The target was glucosamine 6-phosphate N-acetyltransferase from the leotiomyceta fungi, an enzyme of the pathway that makes UDP-N-acetylglucosamine. Its modelled binding site lay along a helix, with a neighboring strand and loops. The binder was a 70-residue minibinder. All structures and binding outcomes here came from computation, and none was measured.

Target sequence: MTNADTTPTAPVAPTKQTAMTNNNIDNNTPLATDDAPLFSSDLISPEIISILPTDYTIRPMRRSDFHRGYLDVLRVLTTVGDITEDQWDKRFDWISSRNDEYYMLVVCDGSGRVVGTGSLIVERKFIHALGMVGHIEDIAVEQGQQGKKLGLRIIQALDYVACHVGCYKV

Starting binder: MLALVSAKRNAMGNKSISEERKAKILEFYNYLLEEYDTADEVSKVVGVSDDLSEEENERRFLKEVDKYFA

Folding the sequences together gives this model.
């Protein structure tokens, strides 16, 4: 019984998600309108959630991930530079206003620290009947997290997002 | 790394492949992801690469599927 995310039956139309949708469901955010998930958590594969190491989580990126080590994880790939929180916030706002194109997600350890990252960039085309292609980019896993398959789980999760937003290929 | 995911997605979207064979493709893909720790390891085992065309990567991936169930 291993078909939970292999053939999604209903395409999820990409929707532009605004961070300011509802203040009735505010569990633990310091500024609810400023720290919403980048995209709907329904796009995160339940199967991948269930097979992560104990207490590890996978979820959409949030603005507050600046303070959870997001940029340090990316530094395992290449130069990131010294990015200020103001620069982070401006880039996050730009990405968030295009959250039907930019799907960044994170893996966190049991303390809530970001230990893995990955991005799906959705390219809209005319071919394949106004089709969409997903581009998986910037897969990074913190040094010291080896042997936990986090990179593979991130790729699996991004493939699930691509499928559920309607990409005909990755 | 992306060559593997692309090969699997292309095979799953191929209408000339039976639903039975697609089930085998997914079983093998999931086996690979549980057997190895990194995408580079899996890509090396299957023989797929970003340097190869999508068609060649799909062909190689399907060949390894068939070997697994032989």
């Amino acid at each position: 019984m291993t078909n939970a995310d292999t053939t999604p039956t209903a395409p999820v139309a990409p929707t532009k998600q605004t961070a300011m949708t509802n203040n009735n469901i505010d569990n633990n955010t310091p500024l609810a309108t400023d720290d919403a998930p980048l995209f709907s958590s329904d796009l995160i594969s339940p199967e991948i959630i269930s097979i992560l190491p104990t207490d590890y989580t996978i979820r959409p990126m949030r603005r507050s991930d600046f303070h959870r080590g997001y940029l340090d994880v990316l530094r395992v790939l290449t130069t990131v530079g010294d990015i200020t929180e103001d620069q982070w916030d401006k880039r996050f706002d730009w990405i968030s206003s295009r959250n039907d194109e930019y799907y960044m997600l994170v893996v966190c350890d049991g303390s809530g620290r970001v230990v893995g990252t990955g991005s799906l960039i959705v390219e809209r085309k005319f071919i394949h009947a106004l089709g969409m292609v997903g581009h998986i980019e910037d897969i990074a896993v913190e040094q010291g997290q080896q042997g936990k398959k986090l990179g593979l789980r991130i790729i699996q999760a991004l493939d699930y997002v691509a499928c559920h937003v309607g990409c005909y290929k990755v | 790394m992306l060559a593997l995911v692309s090969a699997k997605r292309n095979a799953m979207g191929n209408k000339s492949i039976s639903e039975e064979r697609k089930a085998k493709i997914l079983e093998f893909y999931n086996y690979l992801l549980e057997e190895y720790d990194t995408a580079d390891e899996v890509s090396k085992v299957v023989g797929v690469s970003d340097d190869l065309s999508e068609e060649e990567n799909e062909r190689r991936f399907l060949k390894e599927v068939d070997k697994y169930f032989a």

The first mutant combined M1->L, at the binder's tip, with R9->W in helix 1. Neither old residue had assignable contacts, because the starting binder could not be placed reliably. Our calculations indicated that the pair strongly favored complex formation, and it became the working design. L1 rested against target I155, while W9 hydrogen-bonded to target D159 and lay across D159, A162, C163 and the loop from C167 to V170. The broad indole ring plausibly supplied an anchor, although the two changes were not separated.

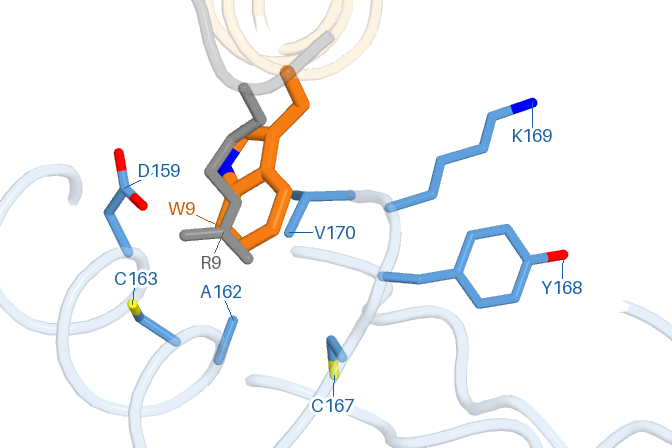
R9->W, with the old side chain gray, the new one orange, and target residues including D159, C163 and Y168 blue. Here and below, any dashes link polar atoms that lie close in one sampled model; a bond that most other predictions lack is treated as absent in the text.

Next came S6->R and E41->S. Binder S6 had hydrogen-bonded to the backbone of target V170, whereas E41 had no lasting contact. These changes were expected to lower affinity sharply and were dropped. R6 only grazed V170 and S41 stayed unengaged, suggesting that long arginine could not replace a short, well-placed hydroxyl.

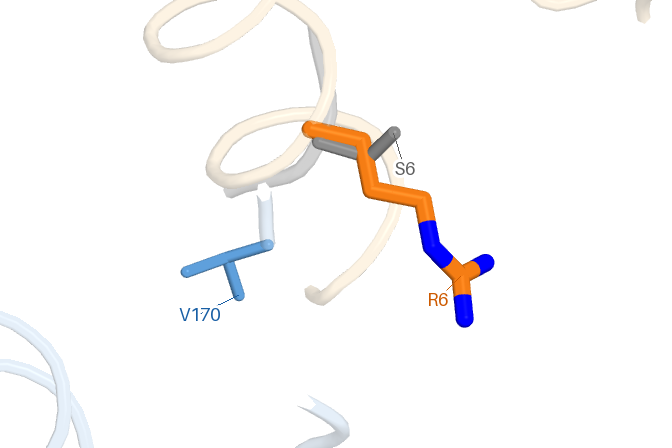
S6->R beside target V170.

L33->Y, in helix 2, was paired with K44->E. L33 had touched target Q156 and made a backbone hydrogen bond to K149, while K44 had no steady partner. Predicted binding got better, and both changes were kept. Y33 retained those contacts and added target L152 and I155, and binder Y29 gained a hydrogen bond to D159. With E44 also unengaged, wider coverage of nonpolar surface by the ring was the likelier explanation.

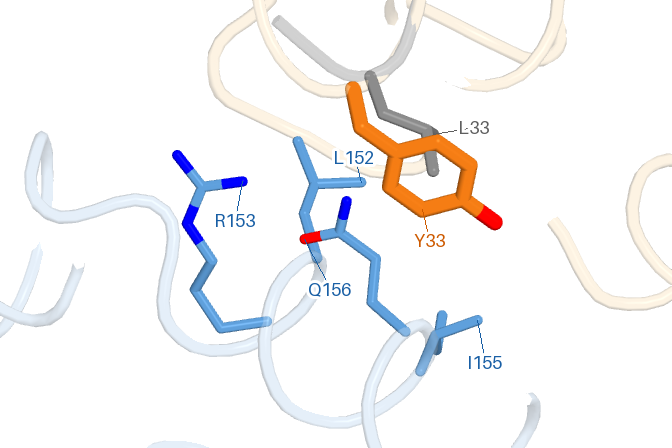
L33->Y among target L152, R153, I155 and Q156.

L1->R and V5->P replaced residues that had leaned on target I155 and V170, respectively. They left modelled binding about as it was and were not adopted. R1 hydrogen-bonded to target H135 and the V170 backbone and nestled against V170, while P5 merely brushed I136, I155 and V170. New polar bonds may have offset poorer packing.

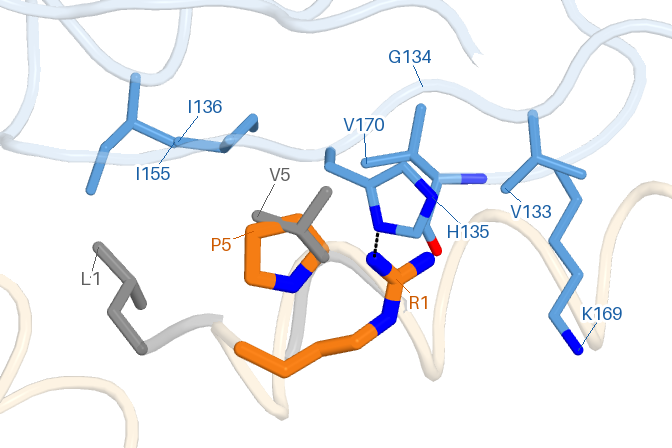
L1->R and V5->P near target H135, I155 and V170, with the old binder overlaid on the new pose.

Another mutant carried Y36->L and V42->Y. The backbone of binder Y36 had bonded to target K149, and V42 had skimmed L152. Swapped into the working design, the pair severely impaired computed binding and was discarded. L36 kept the backbone bond, Y42 made no stable contact, and binder L1 gained packing against L152. These small differences did not explain the loss.

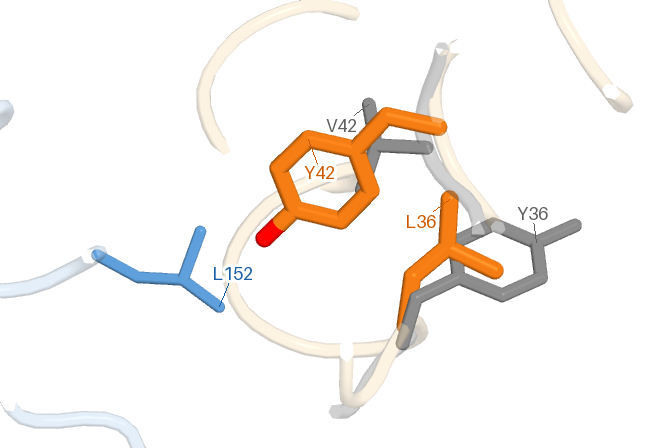
Y36->L and V42->Y with target L152, the old binder superimposed on the new pose.

E34->R and Y36->M altered two residues whose backbones had bonded to target K149; E34 had also formed a salt bridge with target R153. In simulations, this mutant bound far less favorably than the working design and was rejected. It could not be placed with confidence. Setting one arginine opposite another probably turned attraction into repulsion, though losing Y36 may also have mattered.

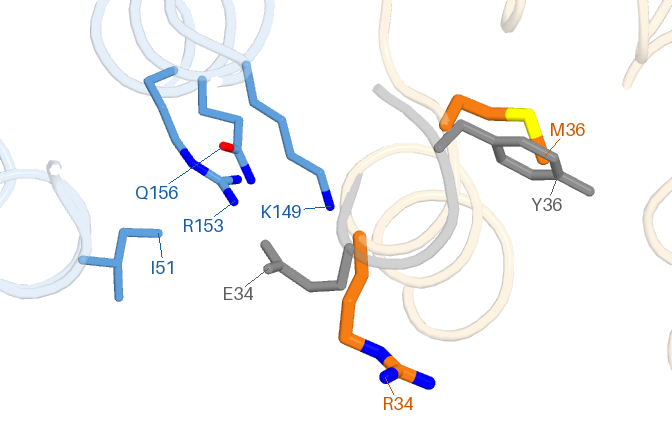
E34->R and Y36->M with target I51, K149, R153 and Q156.

A3->L was then tried with S6->R. A3 had no persistent contact, and S6 had its bond to target V170. Our calculations indicated that the combination disfavored complex formation, so it was set aside. L3 found no partner, R6 scarcely reached V170, and binder E54 lost its salt bridge to target K169. This again pointed to a role for the serine hydroxyl.

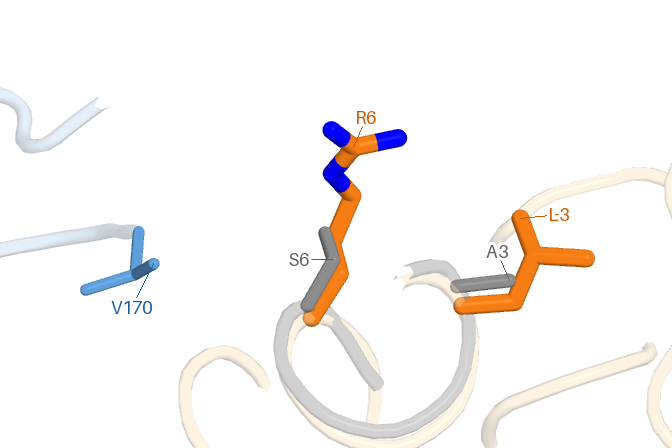
A3->L and S6->R with target V170.

W9->V came with D37->Q. Binder W9 had covered the target patch running from D159 to V170, and D37 had lightly touched K149 and L152. The changes were expected to reduce affinity greatly and were not retained. Q37 settled against K149, but V9 reached only K169 and V170. Valine was probably too small to fill the patch, and its side chain could not hydrogen-bond to D159.

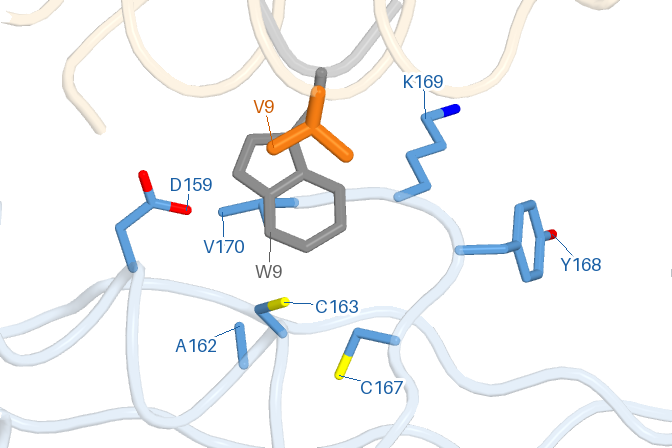
W9->V facing target D159, A162, C163 and C167 through V170.

W9->E and D37->Q replaced the same extensively packed tryptophan and peripheral aspartate. Predicted binding got much worse, and the working design stood. No dependable pose emerged. Glutamate likely suited the patch poorly, offering little nonpolar surface and bringing a negative charge near target D159.

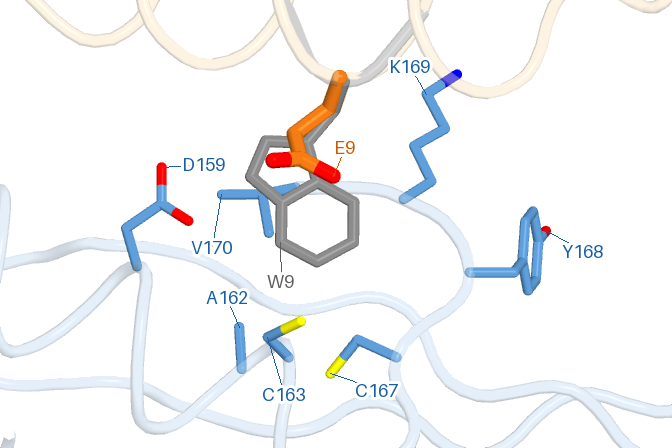
W9->E near target D159, C163 and Y168, with the mutant laid onto the earlier pose.

Y33->Q and D37->T removed the ring lying against target L152, I155 and Q156, along with the aspartate that skimmed K149 and L152. Together they greatly weakened modelled binding and were dropped. The binder's position became uncertain, perhaps because flexible, polar glutamine could not cover the helix as tyrosine had.

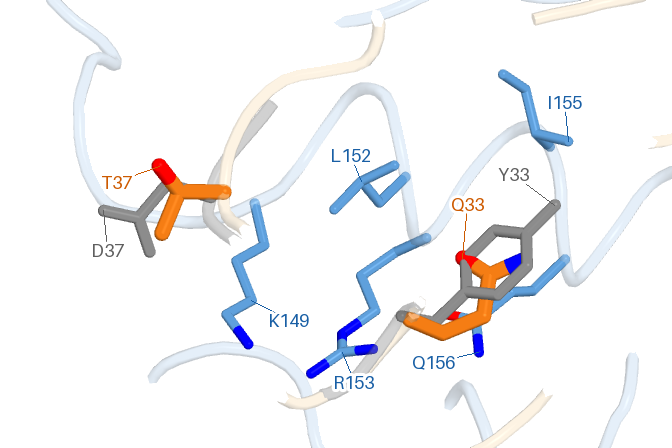
Y33->Q and D37->T near target K149, L152 and Q156, with the mutant overlaid on the earlier pose.

K8->L was combined with A39->P. Binder K8 had formed a salt bridge with target D159, and A39 had just reached L152. Introduced into the working design, the changes badly impaired computed binding and were abandoned. No reliable placement was found. The lost charge pair, proline's constraint on helix 3, or both could have been responsible.

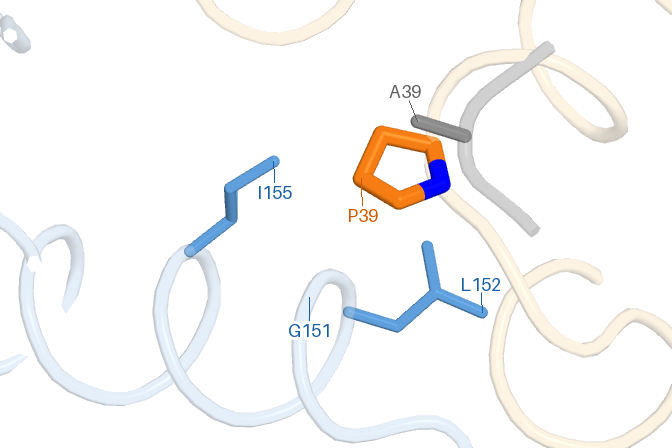
A39->P near target G151, L152 and I155, with the mutant placed on the earlier pose.

Y33->F and Y36->E replaced two binder tyrosines with backbone bonds to target K149, the former also covering L152, I155 and Q156. In simulations, the mutant bound much less favorably than the working design and was not kept. All those contacts survived, leaving the result unexplained, though the missing hydroxyl at 33 or the ring-to-charge exchange at 36 might have mattered.

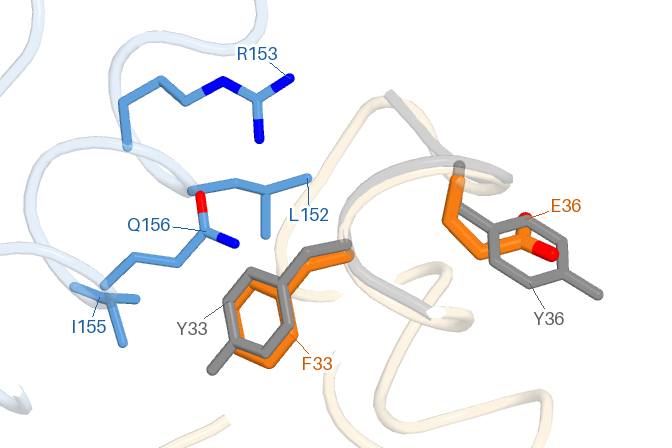
Y33->F and Y36->E with target L152, R153, I155 and Q156.

L1->N and V5->T put polar groups where the binder had met target I155 and V170. Our calculations indicated that this disfavored complex formation, and neither change was carried forward. N1 had no steady partner, T5 made only glancing contacts, and binder Y29 lost its bond to D159. A new salt bridge from binder D37 to target K149 apparently could not make up for these losses.

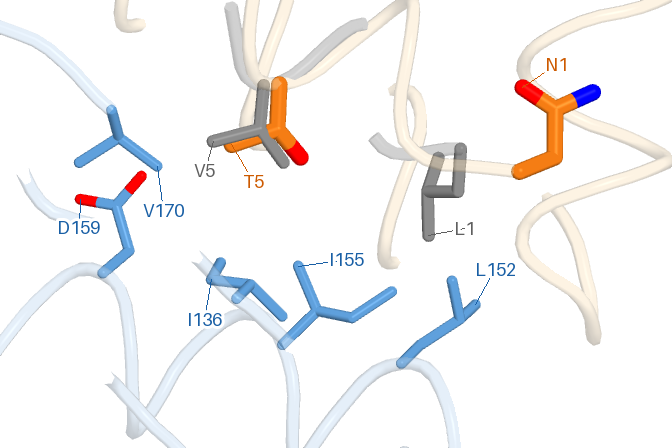
L1->N and V5->T near target I136, I155, D159 and V170.

S6->A and A39->G trimmed the serine bonded to target V170 and the alanine grazing L152. Affinity was expected to fall steeply, so the mutant was discarded. Neither new residue held a contact, the binder shifted, and its Y33 lost the backbone bond to target K149. Removing the hydroxyl may have released a tether, while glycine may have loosened helix 3.

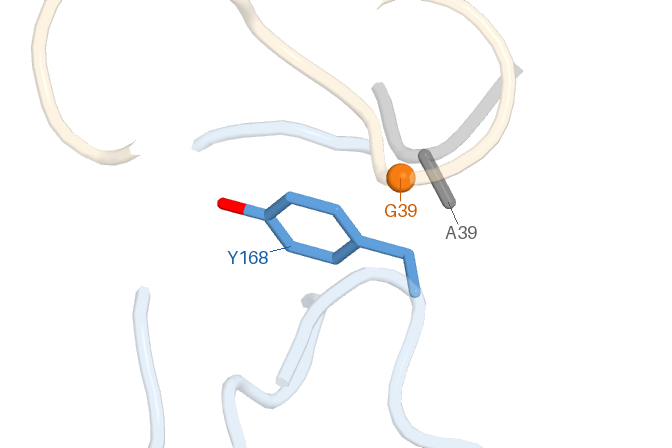
A39->G with target Y168, the old binder overlaid on the new pose.

L1->M restored the original first residue, alongside T38->N in a binder loop. L1 had rested on target I155, and T38 had brushed L152. Predicted binding got better, and this mutant became the working design. M1 lay against both L152 and I155, while N38 still only brushed L152. Methionine's longer, flexible chain may have bridged the two better, although a contribution from N38 could not be excluded.

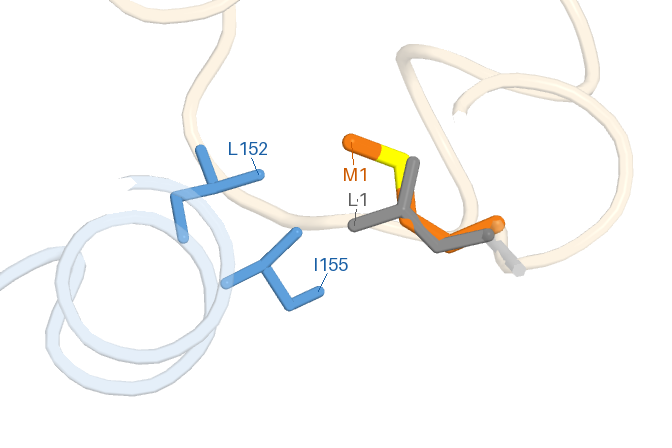
L1->M beside target L152 and I155.

Y29->K arrived with V42->L. Binder Y29 had hydrogen-bonded to target D159, and V42 had made faint contact with L152. The pair markedly weakened modelled binding and was rejected. K29 pressed against D159 in a salt bridge, but L42 was unengaged and the binder moved, losing the M1 contact with target I155, the V5 contact with V170 and the Y33 bond to K149. One attractive charge pair seemingly could not outweigh that disruption.

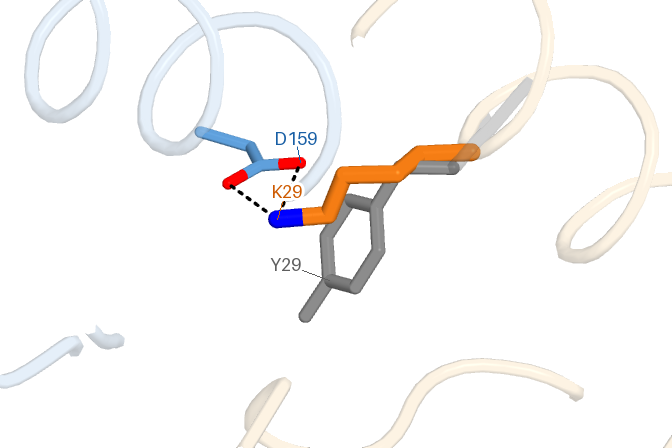
Y29->K beside target D159, with the old binder superimposed on the new pose.

M1->L and Y33->I changed two residues that had both touched target L152 and I155, with Y33 also reaching Q156. Swapped into the working design, they strongly impaired computed binding and were dropped. L1 kept only I155, whereas I33 lost it while retaining its other contacts. Binder E34 gained a salt bridge to target K149, but Y29 lost its bond to D159. Since leucine had served at position 1 before, isoleucine's shorter, branched shape was the likelier main cause.

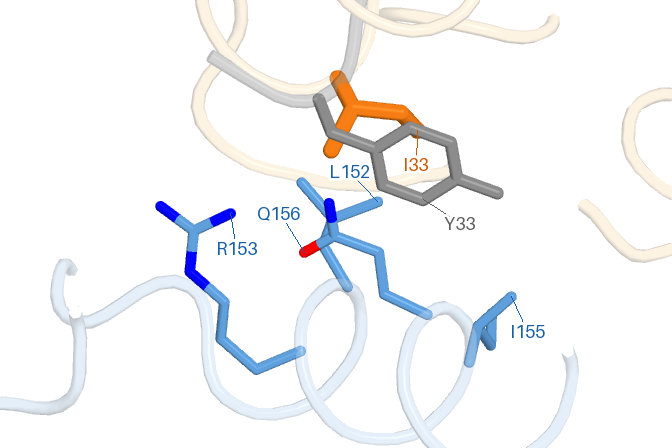
Y33->I among target L152, R153, I155 and Q156.

The best design overall carried R9->W, L33->Y, T38->N and K44->E, with methionine back at position 1. It was predicted to bind far better than the start, through a confidently modelled interface.

Final binder: MLALVSAKWNAMGNKSISEERKAKILEFYNYLYEEYDNADEVSEVVGVSDDLSEEENERRFLKEVDKYFA

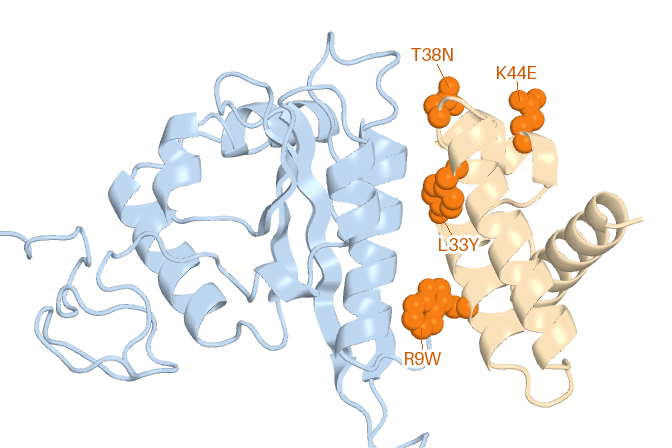
The final complex, with the target pale blue, the binder pale orange, and side chains differing from the start as orange spheres.

For this target, the predictions favored two aromatic anchors on the binder: tryptophan at 9, spanning the target patch from D159 to V170, and tyrosine at 33, over L152, I155 and Q156. Nonpolar binder residues M1, L2 and V5 extended the packing across target L152, I155, I136 and V170. Around them, the favored design paired binder K8 with target D159, E34 with R153, and E54 with K169. It also kept a hydrogen bond from Y29 to target D159, backbone bonds from positions 33, 34 and 36 to K149, and serine at 6.

The predictions disfavored mutants that shrank either anchor, put small polar residues at 1 and 5, brought like charges together, replaced S6, K8, Y29 or Y36, or placed proline or glycine at 39. Because changes always came in pairs, these preferences remained inferences, best supported at binder positions 6, 9, 33 and 36, where several mutants agreed.